The nanobody in this post settles on a patch of its target with two characters. One side is strand, lined with small greasy residues such as valine and leucine. The other is helix, where tyrosine, glutamine, arginine and glutamate sit among more leucine and isoleucine. A good binder here has to be oily in some places and polar in others.

The target is a sensor histidine kinase from Actinomycetes, perhaps just one domain of it. Sensor histidine kinases help bacteria respond to signals by passing on phosphate groups. Nobody has measured binding here: the structures and the effects of every mutation come from computer prediction.

The target sequence is: MAEAGVYVRLEVSGPAGATPPPAVELTGYRIIQESLTNVLRHGGARQATVHVRWEPDGVLITVTNPLTAPPTGEGGSGIPGMRDRVLALGGEFAAGPVSCAAFEVRAHLPIKGPS

The starting nanobody is: QVQLQESGGGLVQAGGSLRLSCAASGTTFSGLTEGWYRQAPGKQREWVAGIPDLDIMLYADFVKGRFTISRDNAKNTVFLQMNSLKPEDTAVYYCNRGRLLILIPLGPWGKGTQVTVSS

Backbone model:
Amino acid sequence: MAEAGVYVRLEVSGPAGATPPPAVELTGYRIIQESLTNVLRHGGARQATVHVRWEPDGVLITVTNPLTAPPTGEGGSGIPGMRDRVLALGGEFAAGPVSCAAFEVRAHLPIKGPS
Amino acid sequence: QVQLQESGGGLVQAGGSLRLSCAASGTTFSGLTEGWYRQAPGKQREWVAGIPDLDIMLYADFVKGRFTISRDNAKNTVFLQMNSLKPEDTAVYYCNRGRLLILIPLGPWGKGTQVTVSS
């Protein structure tokens, strides 16, 4: 029996009226997917908070997870790939510890690129 | 369009178990997340669990390890195994497919399947 689950507090805010462009949708999916995979791979706790805030011209995605032990730091976490994808869309990306006990990935993806 | 059909609800005593099924007639897409929602009387519909197109299962915090989501790709069916049920889990349970990232349900809600947990 595979127990590869993450216990997620999902918070969604803002008016969700528009369908994001396919590239924004796929990138958002990859951000969440890679962030939660890192939780499974690196964490002792299988817990995360995913916050999705809809804005008129974009979406803000925040994935926060506890750190129960300092990671011993390995490449291959997907952070560079996530950053590249977000920047390619004209978005903003940050990832890293926000305290000694918490790690955060934050991505802002524009939805109304041309307008 | 994909149609989703919920089944498996019923009446159980507290501490009991039920297994919900969500049969999809349609395609599995990269970027779609299938999930379970519930709505108790007088409350807003809330997300319960989701399963992206990876082997990552997502659960609302209140699940606390009691529910397990799984997918049988050959049958195009998503399951929600609910154990250690509490009266607070009483609700109509719905499945839906969301565009991705935000778990926004795509289509109209089905009729759902009633779960009633007696104390």

Residues are numbered straight along each chain, not by an antibody scheme. In the starting model, the binder's second loop (CDR2, roughly residues 52 to 59) runs beside the target strand holding V6 and V8, and also reaches the helix residues Y29, Q33, L36 and T37. The third loop (CDR3, residues 99 to 104) covers E25, Y29, I32, L10 and W54. Each variant below changes two binder residues of the working design, meaning the best one so far.

Start with G31K and L58K. Binder G31, in CDR1, only grazes target Y29, while L58, in CDR2, rests on V8 and L36. Is binding predicted to be gained or reduced with two new lysines?

Reduced, and by a wide margin. The model no longer places the interface with confidence, so there are no new contacts to read. A likely reason is that K58 brings a positive charge to a greasy spot, though G31K came along with it. The working design stays as it was.

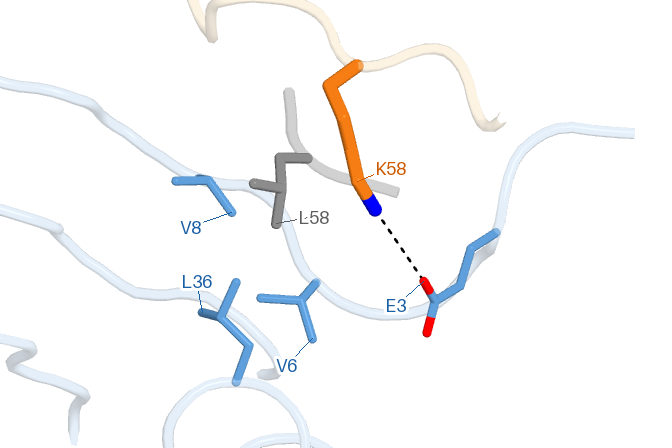
Binder mutation L58K near target residues E3, V6, V8 and L36, with the old side chain in gray, the new one in orange and the target in blue. Here and below, any dashes link polar atoms that lie close in one sampled model; some don't hold up in repeat predictions, and the text doesn't count them.

Next come D53N and Y59N, both in CDR2. D53 hydrogen-bonds to target Y29. Y59 pairs backbone to backbone with V6 and V8, and its ring lies against Y7. Were the binder to carry both mutations, how would it fare against the working design?

Likely worse, according to the prediction. Again the modelled pose can't be trusted in detail. Asparagine lacks aspartate's charge and tyrosine's ring, and either loss could matter. The pair doesn't tell us which does, and neither mutation is kept.

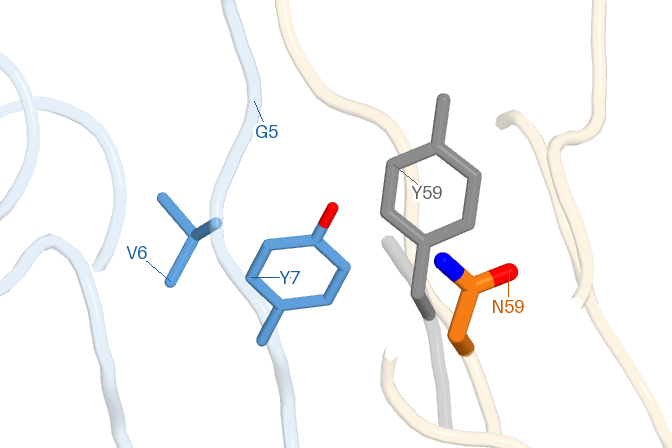
Binder mutation Y59N beside target residues G5, V6 and Y7.

What about Y59V with R99L? Y59 has the strand pairing and Y7 contact just described. R99, at the start of CDR3, forms a salt bridge with target E25. Does this variant compromise binding relative to the working design?

Yes, the prediction says it does. No reliable arrangement emerges for V59 or L99. Leucine can't replace arginine's positive charge opposite E25, and valine has no aromatic ring to offer Y7, so both swaps are plausible culprits. The working design is unchanged.

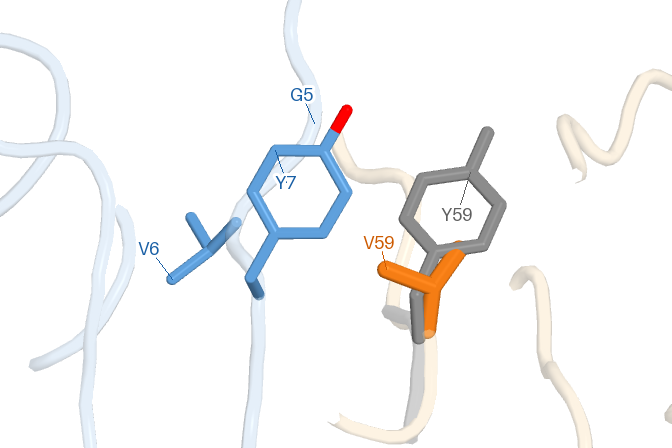
Binder mutation Y59V, laid onto the earlier design's pose, near target residues G5, V6 and Y7.

Now L58P and Y59H, neighbors in CDR2. L58 covers V8 and L36; Y59 pairs with the V6 and V8 backbone and touches Y7. Does the variant still hold onto the target as well as before?

No, it is expected to hold on less well. The model offers no dependable view of P58 or H59. Proline is a risky guest in a stretch that pairs through its backbone, because it has no backbone N–H to give, but the histidine may contribute too. Neither goes forward.

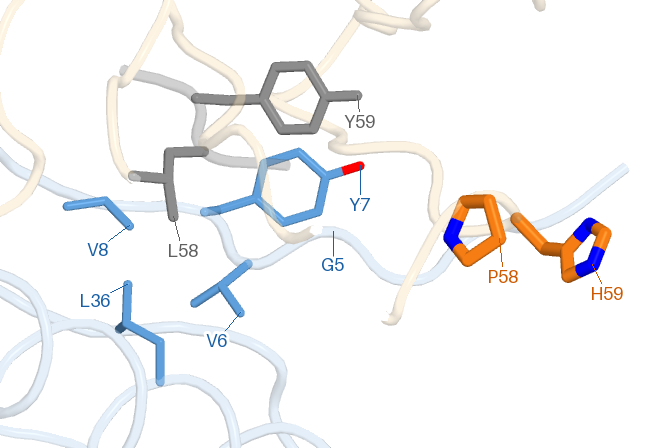
Binder mutations L58P and Y59H, laid onto the earlier design's pose, near target residues G5, V6, Y7, V8 and L36.

The next pair is L54S and I56L, also in CDR2. L54 lies against Q33, a polar residue on the target helix, and I56 sits on L36 and T37. Is this variant worth pursuing for binding?

Yes, it is predicted to bind better. S54 makes no lasting contact, and L56 keeps L36 but lets go of T37. The contacts therefore don't explain the gain, although swapping a greasy side chain for a small polar one near Q33 probably costs little. Both mutations join the working design.

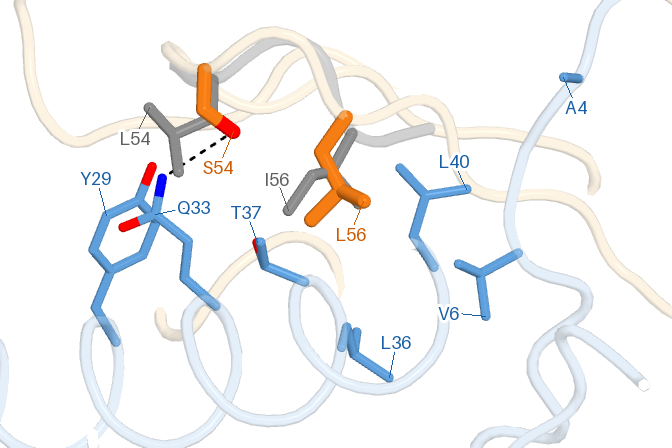
Binder mutations L54S and I56L near target residues A4, V6, Y29, Q33, L36, T37 and L40.

On to M57T in CDR2 and L100I in CDR3. M57 pairs backbone to backbone with V6, and L100 leans on G28 and W54. True or false: this variant would outperform the working design in binding the target.

False; the two are predicted to tie. T57 keeps the pairing with V6, while I100 trades W54 for E25 and stays on G28. Isoleucine is about as large and greasy as leucine, which fits the flat result. The working design keeps M57 and L100.

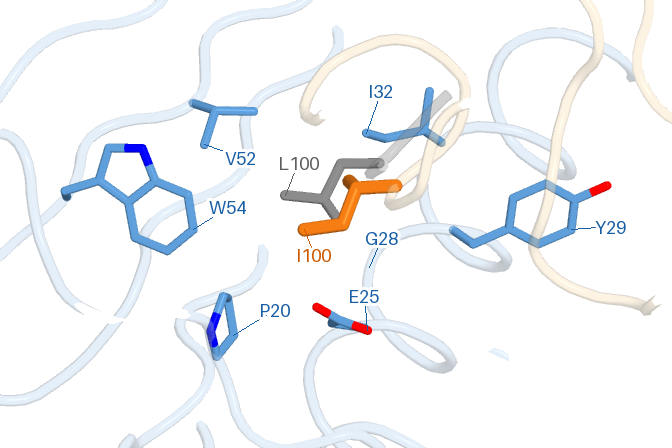
Binder mutation L100I near target residues P20, E25, G28, Y29, I32, V52 and W54.

M57T returns, this time with L103P. M57 still pairs with V6 through its backbone, and L103, in CDR3, fills in against L10 and V52. Is binding predicted to be gained or reduced?

Reduced. T57 adds side-chain hydrogen bonds to the backbone of A4 and G5, and D53 regains its bond to Y29. But P103 leaves L10 and V52 for V12, and W47 slips off V8. Since M57T was also in a variant that tied, the proline looks like the likelier problem. The pair is dropped.

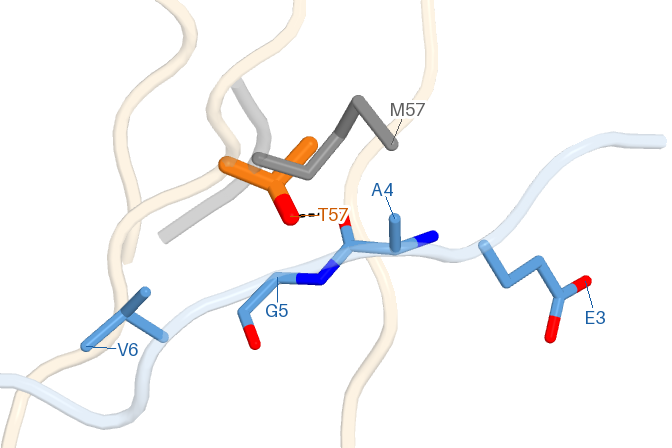
Binder mutation M57T near target residues E3, A4, G5 and V6.

L58V and L103G both shrink a leucine. L58 touches V6, V8 and L36, and L103 touches L10 and V52. How would a binder with both mutations fare against the working design?

It is likely worse, by the model's estimate. V58 holds only V8, and G103 merely brushes L10. Glycine has no side chain to cover those greasy target residues, which probably hurts, though the valine's share can't be separated out. Both leucines stay.

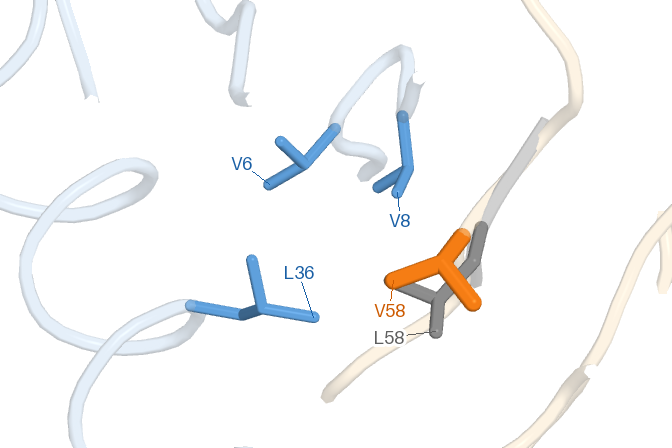
Binder mutation L58V near target residues V6, V8 and L36.

Consider D53W and L101E. In the working design D53 has no steady contact with the target, while L101, in CDR3, sits on Y29 and I32. Does this variant compromise binding?

Yes, and severely, according to the prediction. W53 does find Q33, but E101 makes no lasting contact, and nearby L56 and L100 lose their hold on L36 and G28. A negative charge is a poor substitute for a greasy side chain beside I32, although the bulky tryptophan may share the blame. The working design carries on unchanged.

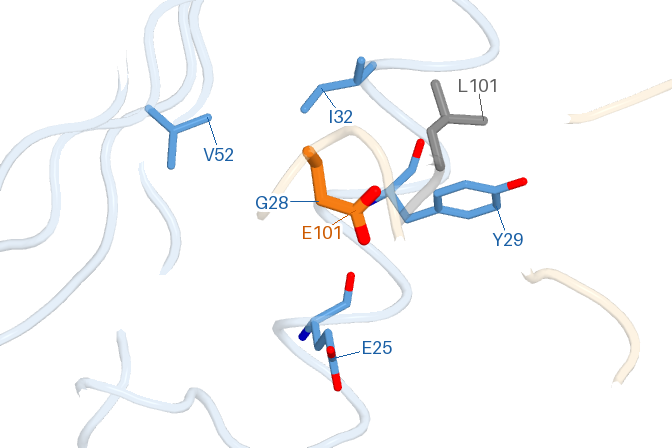
Binder mutation L101E near target residues E25, G28, Y29, I32 and V52, with the old binder laid onto the new pose.

Y59N comes back, now with L100P. Y59 lies on G5 and Y7 and pairs with the backbone of V6 and V8. L100 leans on G28 and W54. Does the variant still hold onto the target as well as before?

No, it is predicted to hold on far less well. The whole binder shifts. N59 keeps only the V8 pairing, P100 moves to Y29, L101 loses Y29 and I32, and I104 loses W54. Asparagine is smaller than tyrosine and has no ring, which may weaken this anchor, but the proline could equally have disturbed CDR3. Neither is adopted.

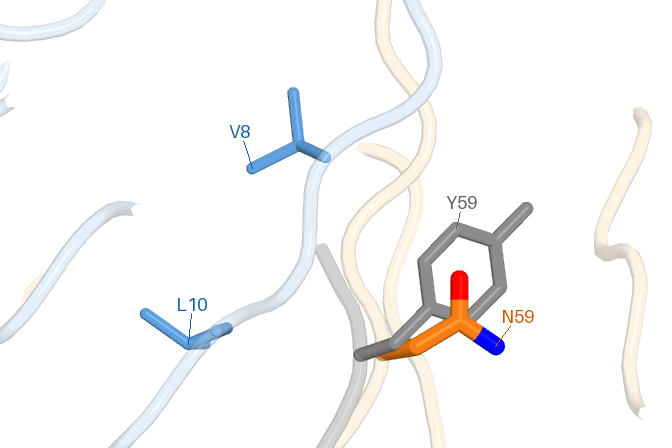
Binder mutation Y59N near target residues V8 and L10, with the old binder laid onto the new pose.

Two CDR3 mutations follow: L101Y and I104L. L101 touches Y29 and I32, and I104 sits on W54. Is the variant worth pursuing for binding?

Not for binding; the prediction is unchanged. Y101 reaches further, adding Q33 and L36 to its contacts, and L104 stays on W54. The extra reach earns nothing visible. Leucine for isoleucine is a mild swap, so a quiet result at 104 is no surprise. The working design keeps the original pair.

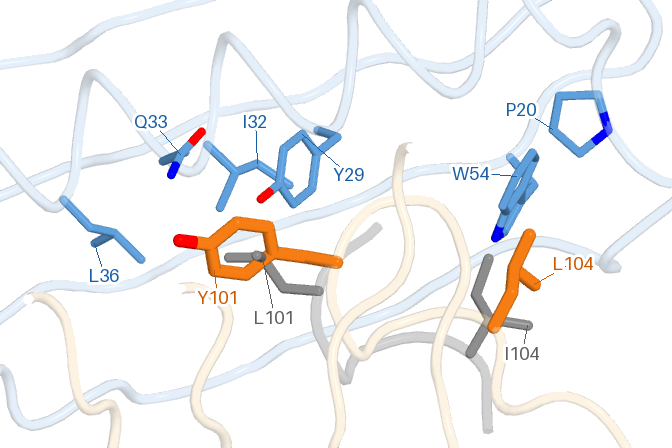
Binder mutations L101Y and I104L near target residues P20, Y29, I32, Q33, L36 and W54.

Here M57T is joined by P52F, at the start of CDR2. P52 just grazes Y29, and M57 has its usual backbone pairing with V6. True or false: this variant would outperform the working design in binding the target.

True, it is predicted to outperform it. F52 now covers Y29, I32 and Q33, and T57 keeps the V6 pairing. L32 and D53 also gain hydrogen bonds to Y29, while L101 lets go of it. A large aromatic ring probably suits this spot better than a proline that hardly touched it. Both mutations are carried forward.

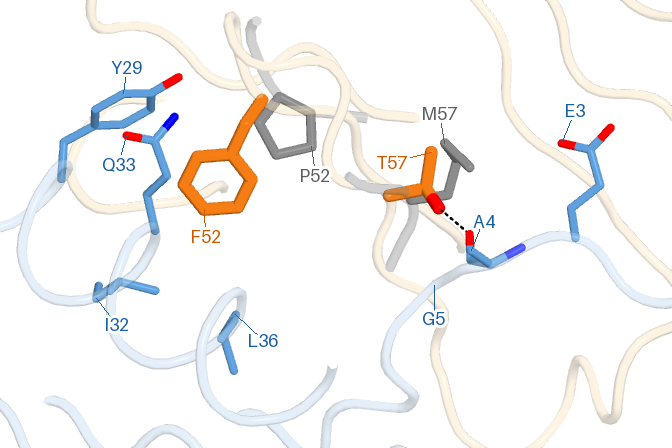
Binder mutations P52F and M57T near target residues E3, A4, G5, Y29, I32, Q33 and L36.

CDR1 gets its turn with S30Q and L32I. S30 only skims target R30, and L32 uses its backbone to hydrogen-bond with Y29. Is binding predicted to be gained or reduced?

Neither; it's about the same. Q30 picks up a hydrogen bond to R30, and I32 keeps the backbone bond to Y29, but F52 loses touch with I32 on the target. The new polar contact and the lost greasy one may roughly cancel. The working design stays put.

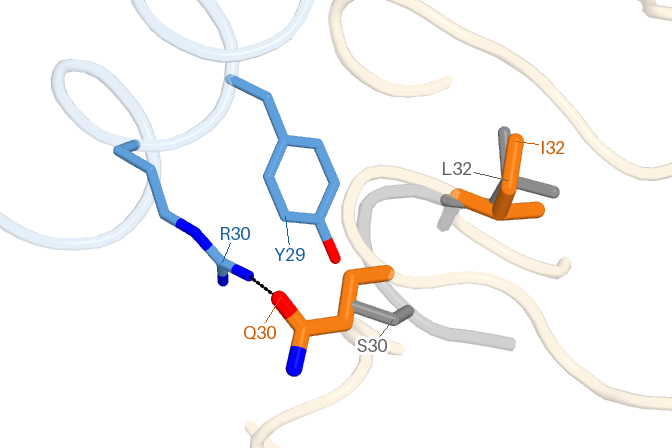
Binder mutations S30Q and L32I near target residues Y29 and R30.

T57S and I102V are both gentle trims. T57 pairs with V6 through its backbone, and I102, in CDR3, rests on L10. How would this variant fare against the working design?

Likely on par, says the model. S57 keeps the backbone pairing, V102 barely reaches L10, and F52 gains L36. Each mutation removes very little while keeping the side chain's general character, which fits the small effect. Neither is taken up.

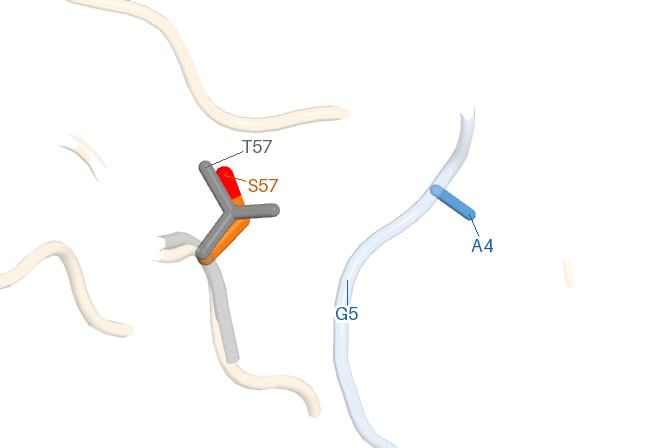
Binder mutation T57S near target residues A4 and G5.

F52I and R99G are next. F52 covers Y29, I32 and Q33, and R99 holds its salt bridge to E25. Does the variant compromise binding relative to the working design?

Yes, it is expected to. I52 keeps Y29 and Q33 but loses I32, and G99 has no steady contact at all. Nearby, D53 loses its backbone bond to Y29, and S54 loses a hydrogen bond to Q33. Glycine cannot supply the charge that met E25, a likely cost, though the missing ring at 52 may matter too. Phenylalanine and arginine stay.

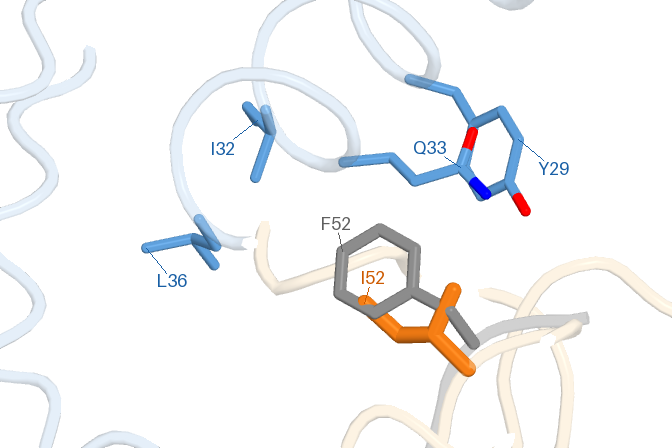
Binder mutation F52I near target residues Y29, I32, Q33 and L36.

Now D53Q and L56K, in the middle of CDR2. D53 is busy in this working design: it hydrogen-bonds to Y29 and Q33 and forms a salt bridge with R30. L56 sits on L36 and L40. Does the variant hold onto the target as well as before?

No, it is predicted to do much worse, and the interface can't be modelled with confidence. Glutamine has no charge to offer R30, and lysine puts one beside two leucines. Either could be costly, and together they can't be told apart. Both are left behind.

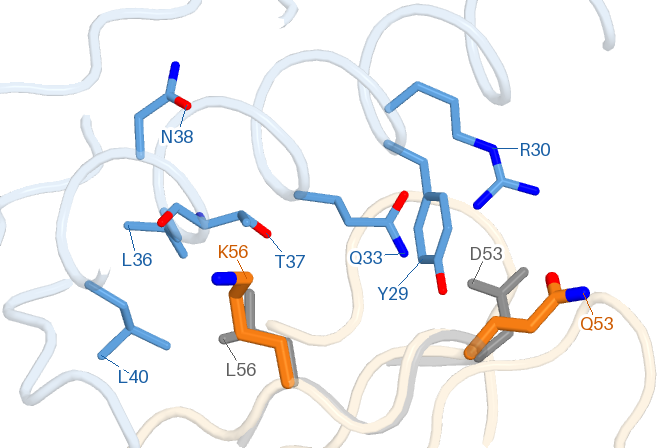
Binder mutations D53Q and L56K, laid onto the earlier design's pose, near target residues Y29, R30, Q33, L36, T37, N38 and L40.

T33I and L100H pair CDR1 with CDR3. T33 lightly brushes Y29, and L100 leans on G28 and W54. Is this variant worth pursuing for binding?

Not for binding; it comes out about level in the prediction. I33 still only brushes Y29, and H100 leaves its old partners to graze E25. Meanwhile L101 gains P20 and W54 but gives up L10. Those new greasy contacts may make up for what L100 dropped. The working design is kept.

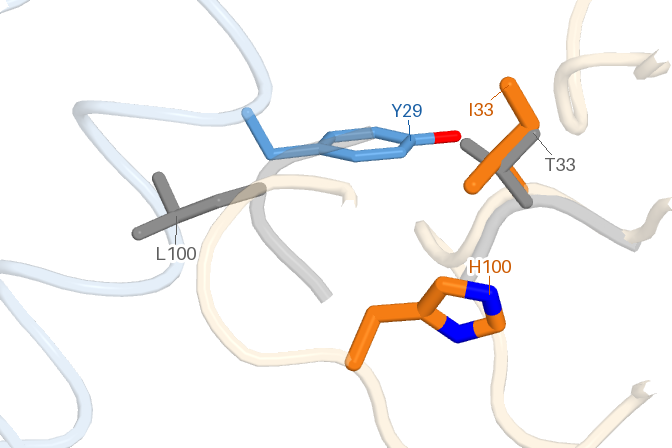
Binder mutation T33I near target residue Y29, from the variant that also carries L100H, with the old binder laid onto the new pose.

D53I and L103I test two established contacts. D53 has its hydrogen bonds to Y29 and Q33 and its salt bridge to R30; L103 covers L10, V12 and V52. True or false: this variant would outperform the working design in binding the target.

False, it is predicted to underperform. I103 keeps all three of its partners. I53 retains only a backbone hydrogen bond to Y29, and L32 loses its own. An uncharged, greasy isoleucine cannot form aspartate's salt bridge, which is the most visible loss, though the pair was only modelled together. Neither mutation is retained.

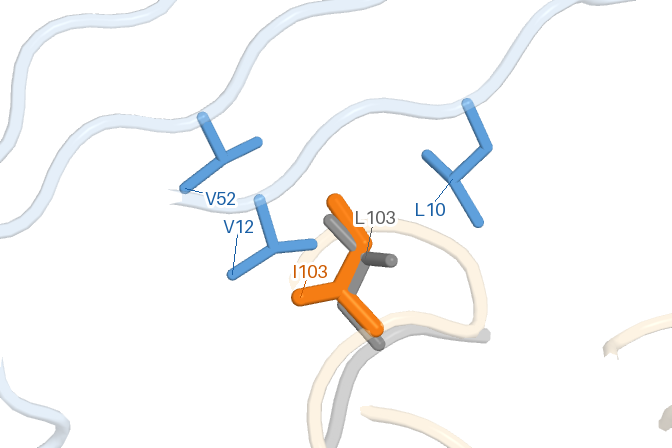
Binder mutation L103I near target residues L10, V12 and V52.

G31N and L58I revisit two positions from earlier. G31 brushes L26, Y29 and R30 without settling on any of them, and L58 covers V8 and L36. Is binding predicted to be gained or reduced?

Gained. N31 rests on L26 and hydrogen-bonds to R30. I58 keeps V8 and gives up L36, but F52 picks L36 up, and T33 settles on Y29. A polar side chain that can reach R30 is a plausible help where glycine had none, though L58I may contribute as well. Both mutations enter the working design.

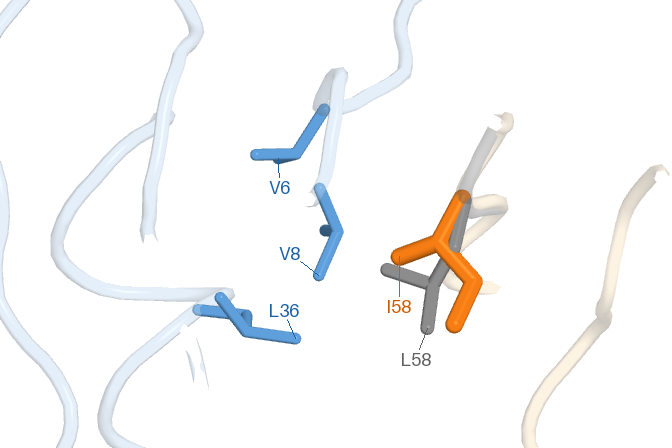
Binder mutation L58I near target residues V6, V8 and L36.

That variant is the overall best. It carries G31N, P52F, L54S, I56L, M57T and L58I, and is predicted to bind far better than the starting nanobody, with a confidently modelled interface.

The final sequence is: QVQLQESGGGLVQAGGSLRLSCAASGTTFSNLTEGWYRQAPGKQREWVAGIFDSDLTIYADFVKGRFTISRDNAKNTVFLQMNSLKPEDTAVYYCNRGRLLILIPLGPWGKGTQVTVSS

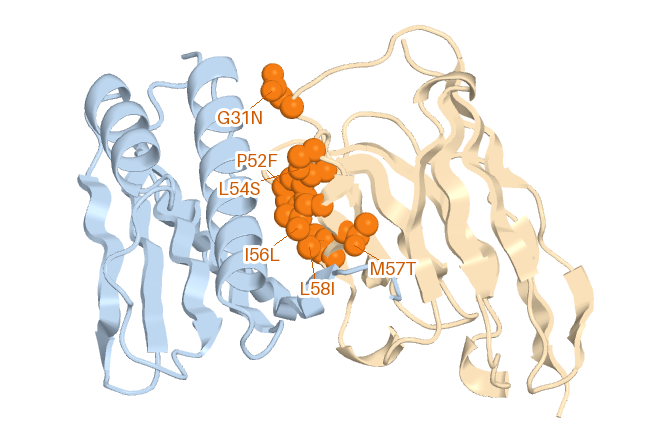
The whole final complex, with the target in pale blue, the binder in pale orange and the side chains that differ from the start as orange spheres.

So what do the predictions favor against this target? Every variant changed two residues at once, so these are leanings, not proofs.

Along the strand, keep the CDR2 backbone pairing with V6 and V8. Tyrosine at 59 looks valuable: every variant that replaced it fared worse, always with a partner mutation. Position 57 is forgiving, with threonine and serine both keeping the pairing. Position 58 wants a greasy side chain over V8. Isoleucine appears in the best design, while lysine, proline and valine all came in losing pairs.

On the helix, a large aromatic at 52 suits Y29 and Q33. Aspartate at 53 is worth protecting for its links to Y29, Q33 and R30, since all its replacements sat in weaker variants. Leucine at 56 suits L36 and L40, where a lysine is a poor bet. Asparagine at 31 can reach R30.

In CDR3, keep a positive charge at 99 to meet E25, and a leucine at 103 to cover L10, V12 and V52. Positions 100, 102 and 104 tolerate modest changes, and 101 accepts tyrosine, but a negative charge there looks unwise.

Above all, avoid placing charges against the greasy patches, removing the charges that face E25 and R30, or slipping prolines into the contact loops at 58, 100 or 103.